Minibinder design against a DUF4406 domain-containing protein

The starting design was a helical minibinder of 91 residues, modelled against a DUF4406 domain-containing protein from an uncultured Selenomonas species. All structures and binding outcomes here were computed, not measured.

Target sequence: MKKYYLSHPYTGNETENIASARRKKVMIQASCTDALVINPLDFFLGIDEVLTHAEVMEKAIFLLKDCDAMILCAGWQDSKGCQEEDVYAKENGIGVIPFSKWDMGACS

Starting design: SIYEAFGQVARDLKGDIDKLEKKLNKHPDQKELRFTFDNVIVPNHALLGEVLKEGIKTGDDREAVKKFIKIYDEVDDNMSKILKRIKKLEQ

Predicted complex (target, then binder):
Amino acid sequence: MKKYYLSHPYTGNETENIASARRKKVMIQASCTDALVINPLDFFLGIDEVLTHAEVMEKAIFLLKDCDAMILCAGWQDSKGCQEEDVYAKENGIGVIPFSKWDMGACS
Amino acid sequence: SIYEAFGQVARDLKGDIDKLEKKLNKHPDQKELRFTFDNVIVPNHALLGEVLKEGIKTGDDREAVKKFIKIYDEVDDNMSKILKRIKKLEQ
């Protein structure tokens, strides 16, 4: 069973970004029975109020480092968190898959 | 059908985004633009997502679903760009 990290923008539109990320997680899970999608936004709700960006990213990278691939969502070009995750994934040999290409037969 | 529902919602949403973008280019009123984004665009994008989610769960035409995922992502990207422009007016 594979673990996929969902890299989704958050800051600046938090309520809608949380809803959007949750929806995309369900879409991927419904199309991919042999994988588990990890949505970091579900882990960091609440604690991002008491942690710095760097501290949140350290925990996010802790989740990402053990994933088999990262799914990169729309808006990532303007998201510091997504950009940092993308850099880490590329530097550490974690495959980066755009959301638009997710269900292209890679997982079913 | 779920495929027809997706197409109709997607077409209507793209039209609404285009209208909003034209207003943004001509005579931006940040409160009106933000109100339209939050109360028309966002709810219809959520609806499009729910229709797609149902199509993924129950649909038997995998190629149609793949095309809809691409369309959904394109709309999502356009919304992200539009929201960025609206937020710039709010500064």

The binder initially sat on its second and third helices. In helix 2, L52, K53 and I56 gathered around target M27. In helix 3, Y72 also lay against that methionine, while K66, I69, K70 and D73 covered target F99, S100, D103 and M104. Further along, D76 and K84 formed salt bridges with target K24 and D78, respectively. Each step mutated the best design so far, the incumbent, and was compared with it.

1. I56M/I69E gave a much poorer predicted binder and was dropped. I56 had rested on target M27, A30 and S31, and I69 on target S100 and D103. The variant could not be placed reliably. A glutamate near D103 may have been repelled, although the change at 56 could also have contributed.

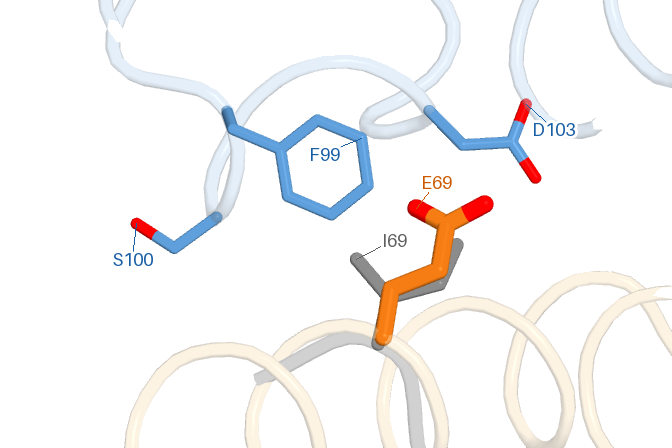
I69E near target F99, S100 and D103, with the variant laid onto the earlier pose, the old side chain gray, the new one orange and target residues blue. Throughout, dashed lines are the polar contacts of just the one model drawn; only those that persist from model to model count as bonds in the text.

2. With R62S/I69L, predicted affinity was far lower, and the starting design stayed. Position 62 lost its faint contact with target D103, and position 69 moved from target S100 and D103 to F99 and M104. Either losing a positive charge near D103 or reshaping the hydrophobic side chain could have been responsible.

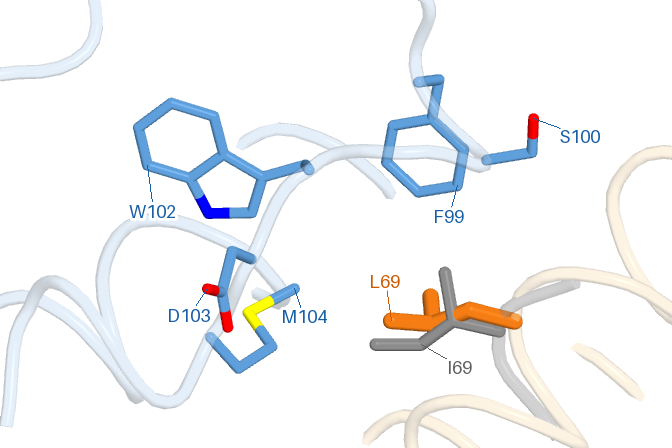
I69L with target F99, S100, W102, D103 and M104.

3. K57Y/D76F made the modelled interaction much weaker and was discarded. K57 had made no lasting target contact, whereas D76 had paired with target K24 and touched A74. No dependable pose emerged. Replacing that charge partner with a bulky, uncharged ring was the likelier cause.

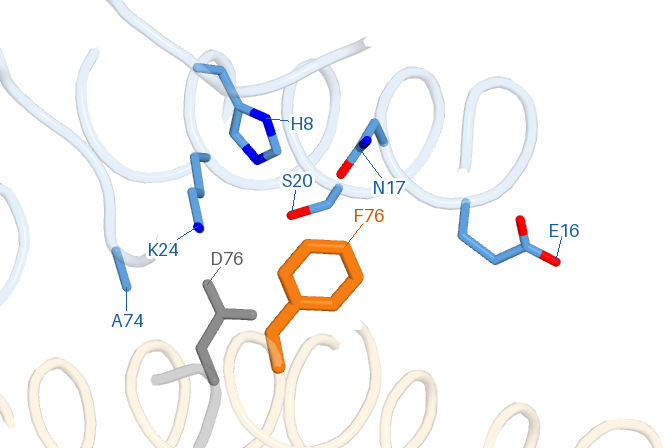
D76F among target E16, S20, K24 and A74.

4. A5T/D73E raised predicted affinity and became the incumbent. Position 5 stayed off the target. E73 kept the aspartate's contacts with target F99 and S100, and its longer side chain added a salt bridge to target K24 and a hydrogen bond to the A74 backbone. That reach plausibly helped, though neither mutation was tested alone.

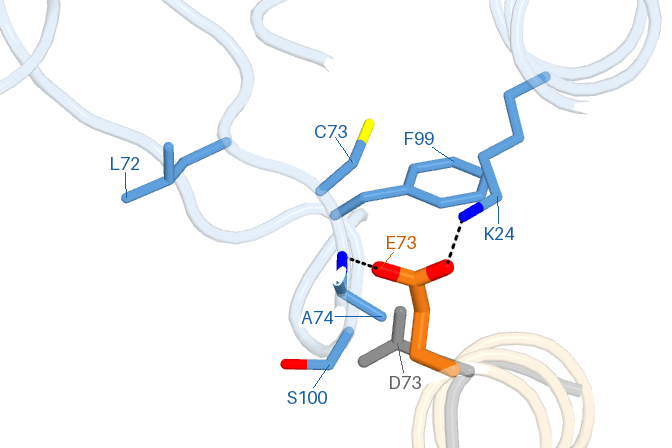
D73E with target K24, A74, F99 and S100.

5. K66Q/E73L was predicted to bind more weakly and was not kept. In a different pose, L73 lay against target K24, M27 and F99, without the glutamate's salt bridge or backbone hydrogen bond. Position 66 traded target D103 for contact with M104 and a hydrogen bond to S108. These new contacts apparently did not make up for the old ones.

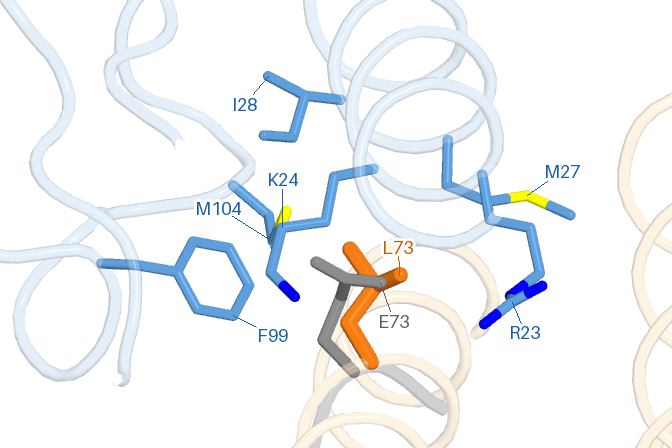
E73L with target K24, M27 and F99, the old binder laid onto the new pose.

6. For K70L/Y72W, predicted affinity fell sharply, leaving the incumbent in place. K70 had only grazed target S100, but Y72 had hydrogen-bonded to target R23 and packed against K24 and M27. The variant's placement was uncertain. Tryptophan is larger and lacks the tyrosine hydroxyl, so it may have fitted this site badly.

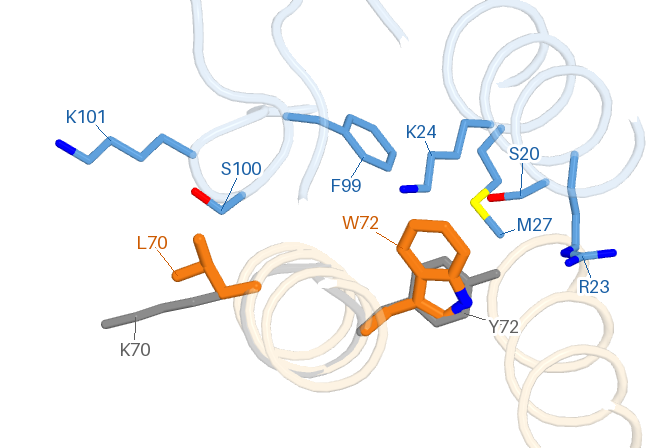
Y72W and K70L near target R23, K24, M27 and S100, with the variant laid onto the earlier pose.

7. A46H/Y72D was a far poorer predicted binder and was set aside. A46 had just brushed target R23, and again no trustworthy pose was found. Aspartate might complement target R23 and K24 in charge, but it cannot cover M27 as a ring does. Crowding by the new histidine was also possible.

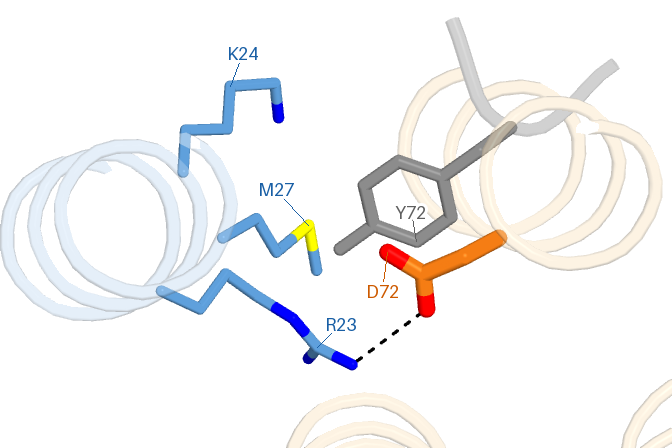
Y72D with target R23, K24 and M27.

8. V42L strengthened the modelled interaction and was carried forward. Leucine, like valine, only skimmed target E16, so its own contacts did not explain the gain. Elsewhere, binder L83 settled against E16 and binder S80 gained a backbone hydrogen bond with target N13, hinting at a small adjustment in how the helices sat.

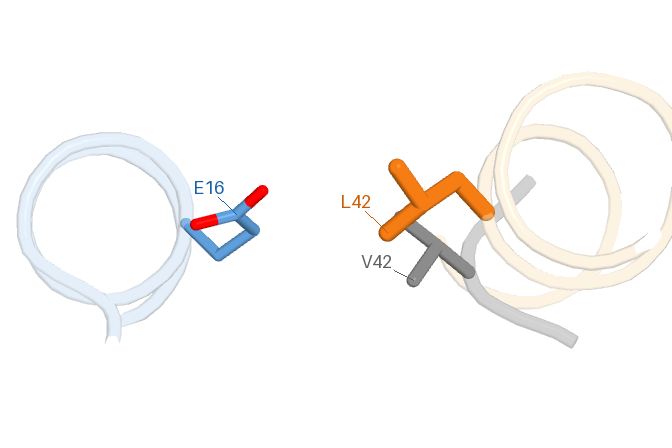
V42L beside target E16.

9. F68S/R85E was predicted to bind more tightly and took over as incumbent. Neither original residue had held a steady target contact; afterwards S68 lightly touched target M27 and E85 remained clear. The pose shifted, however. Binder L52 and I56 left M27, while helix 1 came in, placing T5 on target A30, F6 on M27 and V9 on R23. Removing the large phenylalanine may have allowed this rearrangement, but its effect was not separated from that of R85E.

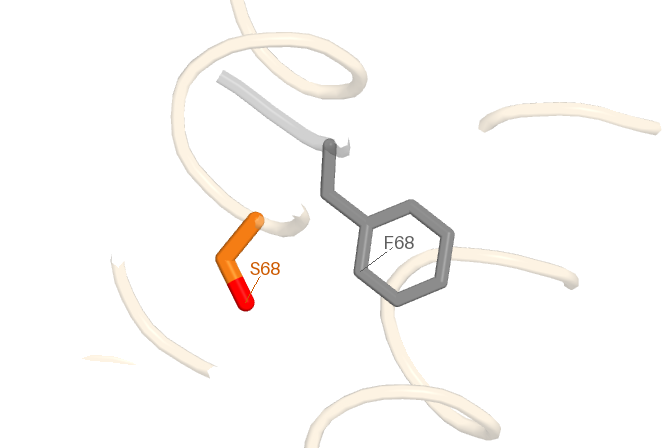
F68S, with no target residue close enough to be drawn.

10. K84R left predicted affinity about the same and was not adopted. Both positively charged side chains made only glancing contact with target N13 and D78, consistent with a peripheral position in this pose.

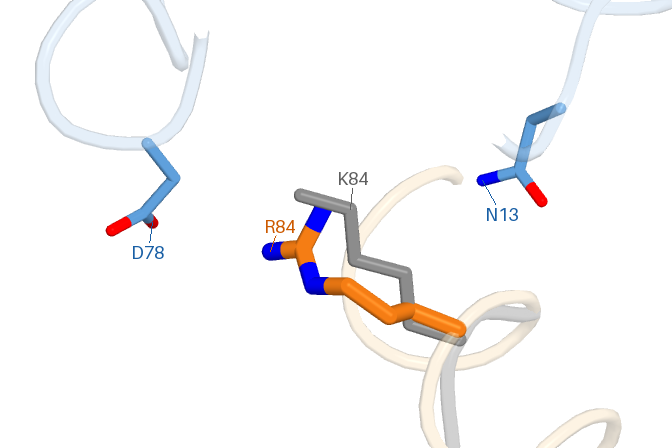
K84R near target N13 and D78.

11. The modelled interaction got weaker with F6Q/D12T, so the incumbent stood. Q6 lost the phenylalanine's packing on target M27, and T12 gave up the aspartate's salt bridge to target R23. Either loss could have loosened the newly engaged helix 1.

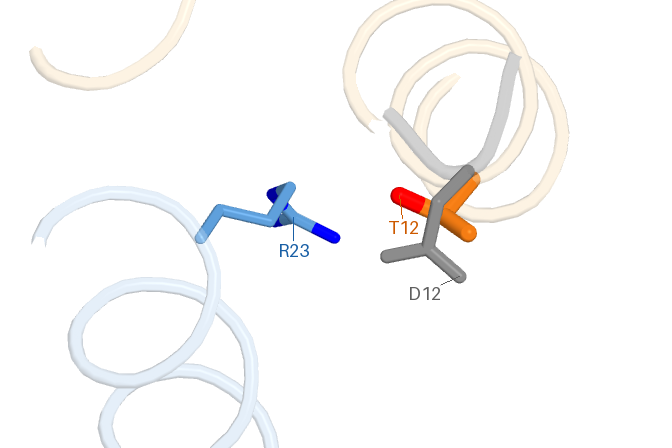
D12T beside target R23.

12. S68V/E73I was predicted to bind far more weakly and was dropped. Position 68 still scarcely touched target M27. I73 stayed on target F99 and S100 but could not form the glutamate's hydrogen bonds to the A74 and S100 backbone. Together with step 5, this suggested that position 73 disfavored hydrophobic residues, although both steps included another mutation.

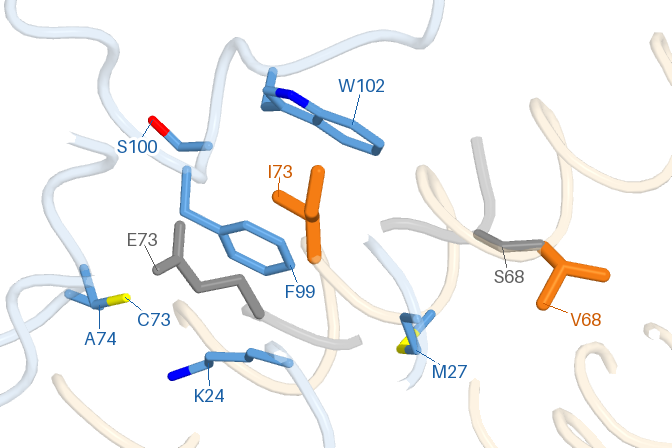
E73I and S68V with target K24, M27, A74, F99 and S100.

13. K23Q/L83F made no clear difference to predicted affinity and was not retained. Binder position 23 lost its salt bridge to target E16, while F83 kept contact with E16 but left target N13. New hydrogen bonds between binder S80 and N13 may have compensated.

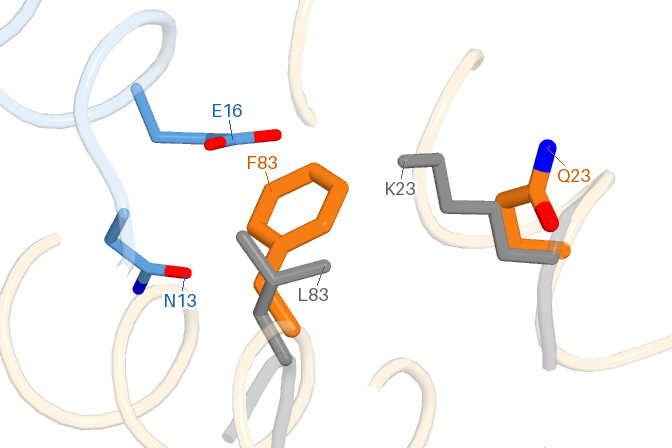
L83F and K23Q with target N13 and E16.

14. With D76E/K87T, the modelled interaction was essentially unchanged, as was the incumbent. E76 preserved the hydrogen bond to target S20 and the salt bridge to K24, and also paired with R23. T87 lost the lysine's polar contacts with target G12, N13 and E16. A gain and a loss may have cancelled, or both may have mattered little.

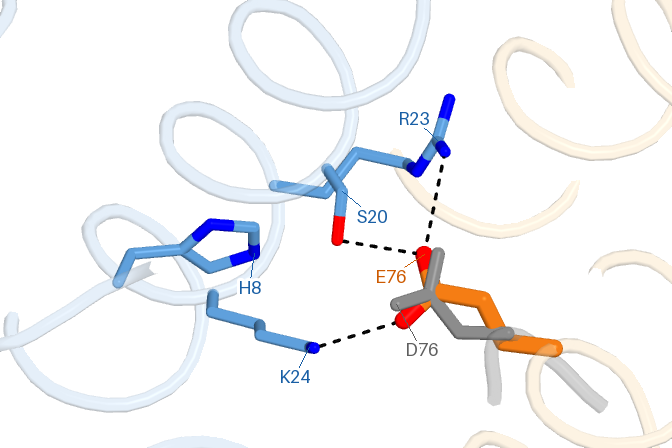
D76E with target S20, R23 and K24.

15. E73D/D77M was a better predicted binder and became the incumbent. Back as aspartate, position 73 still touched target F99 and S100 but lost its backbone hydrogen bonds, so those were evidently dispensable. M77 packed on target A74, as D77 had. Methionine may have suited that nonpolar surface better, or relieved repulsion from target D78, which had lain close to D77 at step 8. The pairing left the credit uncertain.

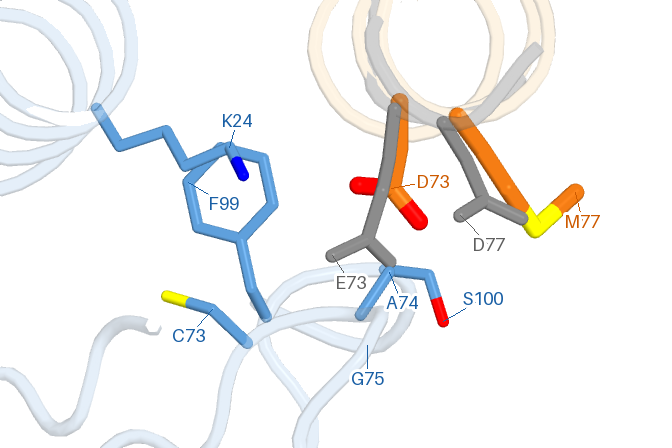
E73D and D77M with target K24, A74, F99 and S100.

16. Predicted affinity held roughly level with T5A/F35Y, which was not carried forward. The smaller A5 only brushed target V26 and A30, where threonine had packed on A30, and position 35 remained away from the target. The threonine contact therefore seemed to add little.

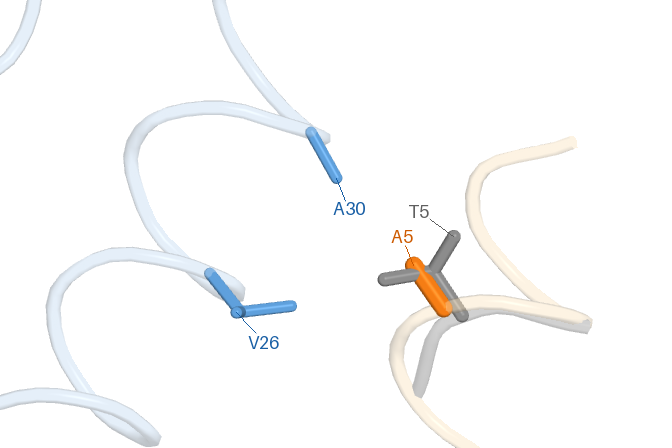
T5A near target V26 and A30.

17. D76S lowered predicted affinity drastically and was discarded. The aspartate had bonded to target S20 and K24, and the serine variant had no reliable pose. As a single mutation, this was the clearest evidence for an acid at 76: serine can hydrogen-bond, but it is shorter and cannot balance the lysine's charge.

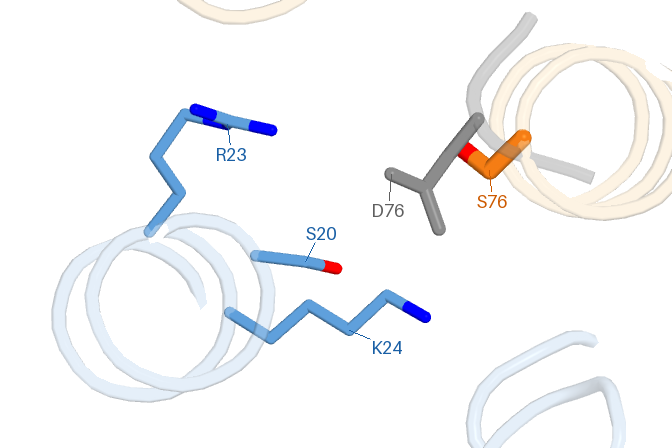
D76S with target S20, R23 and K24.

18. K66R/M77T was about as good a predicted binder as the incumbent, which stayed. Position 66 remained at the fringe of target W102, and T77 touched target A74 more lightly than methionine had. This suggested that methionine itself was not essential, and that removing the charge at 77 may have mattered more in step 15.

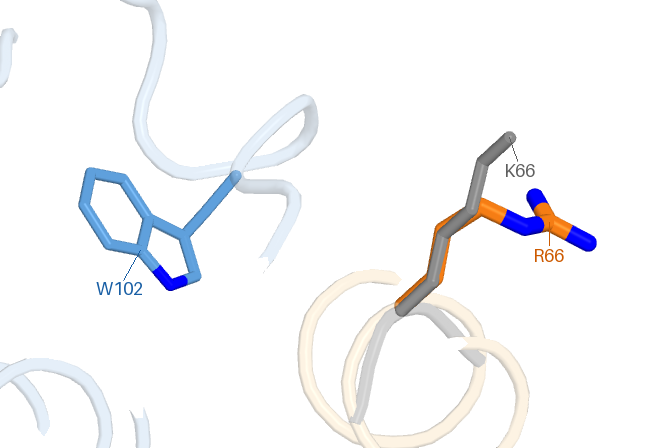
K66R beside target W102.

The best design overall came from step 15 and carried A5T/V42L/F68S/D77M/R85E relative to the start. It was a far better predicted binder, with a confidently modelled interface formed by helices 1 and 3.

Final design: SIYETFGQVARDLKGDIDKLEKKLNKHPDQKELRFTFDNVILPNHALLGEVLKEGIKTGDDREAVKKSIKIYDEVDMNMSKILKEIKKLEQ

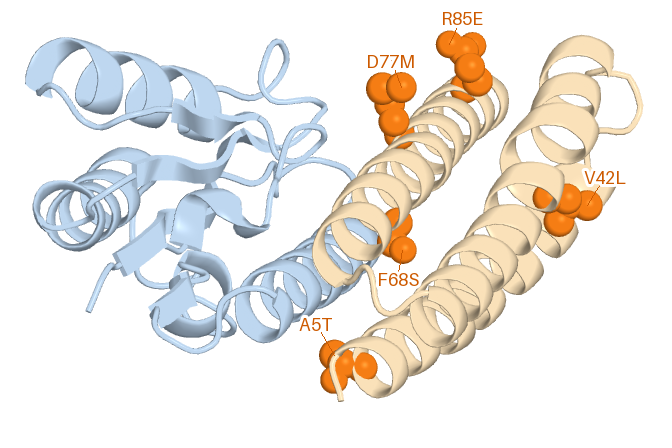
The whole final complex, with the target pale blue, the binder pale orange and side chains that differ from the start as orange spheres.

The predictions favored a hydrophobic center bordered by acidic residues. In the center, binder F6, V9, I69 and Y72 covered target M27, with I69 and Y72 also reaching F99 and V65 resting on M104. At the border, binder D76 met target S20 and K24, while D12 and D16 paired with target R23.

The best-supported preference was for aspartate or glutamate at binder position 76. Paired mutations also pointed to an acid at 73, isoleucine at 69, tyrosine at 72, and keeping F6 and D12. Leucine at 42 helped for unclear reasons, while serine at 68 and an uncharged residue at 77 appeared in improved designs. Positions 5, 83, 84 and 87 seemed more forgiving. The changes to avoid, on these predictions, were neutralizing 76, making 73 hydrophobic, and replacing the side chains at 69 or 72, even with similar ones.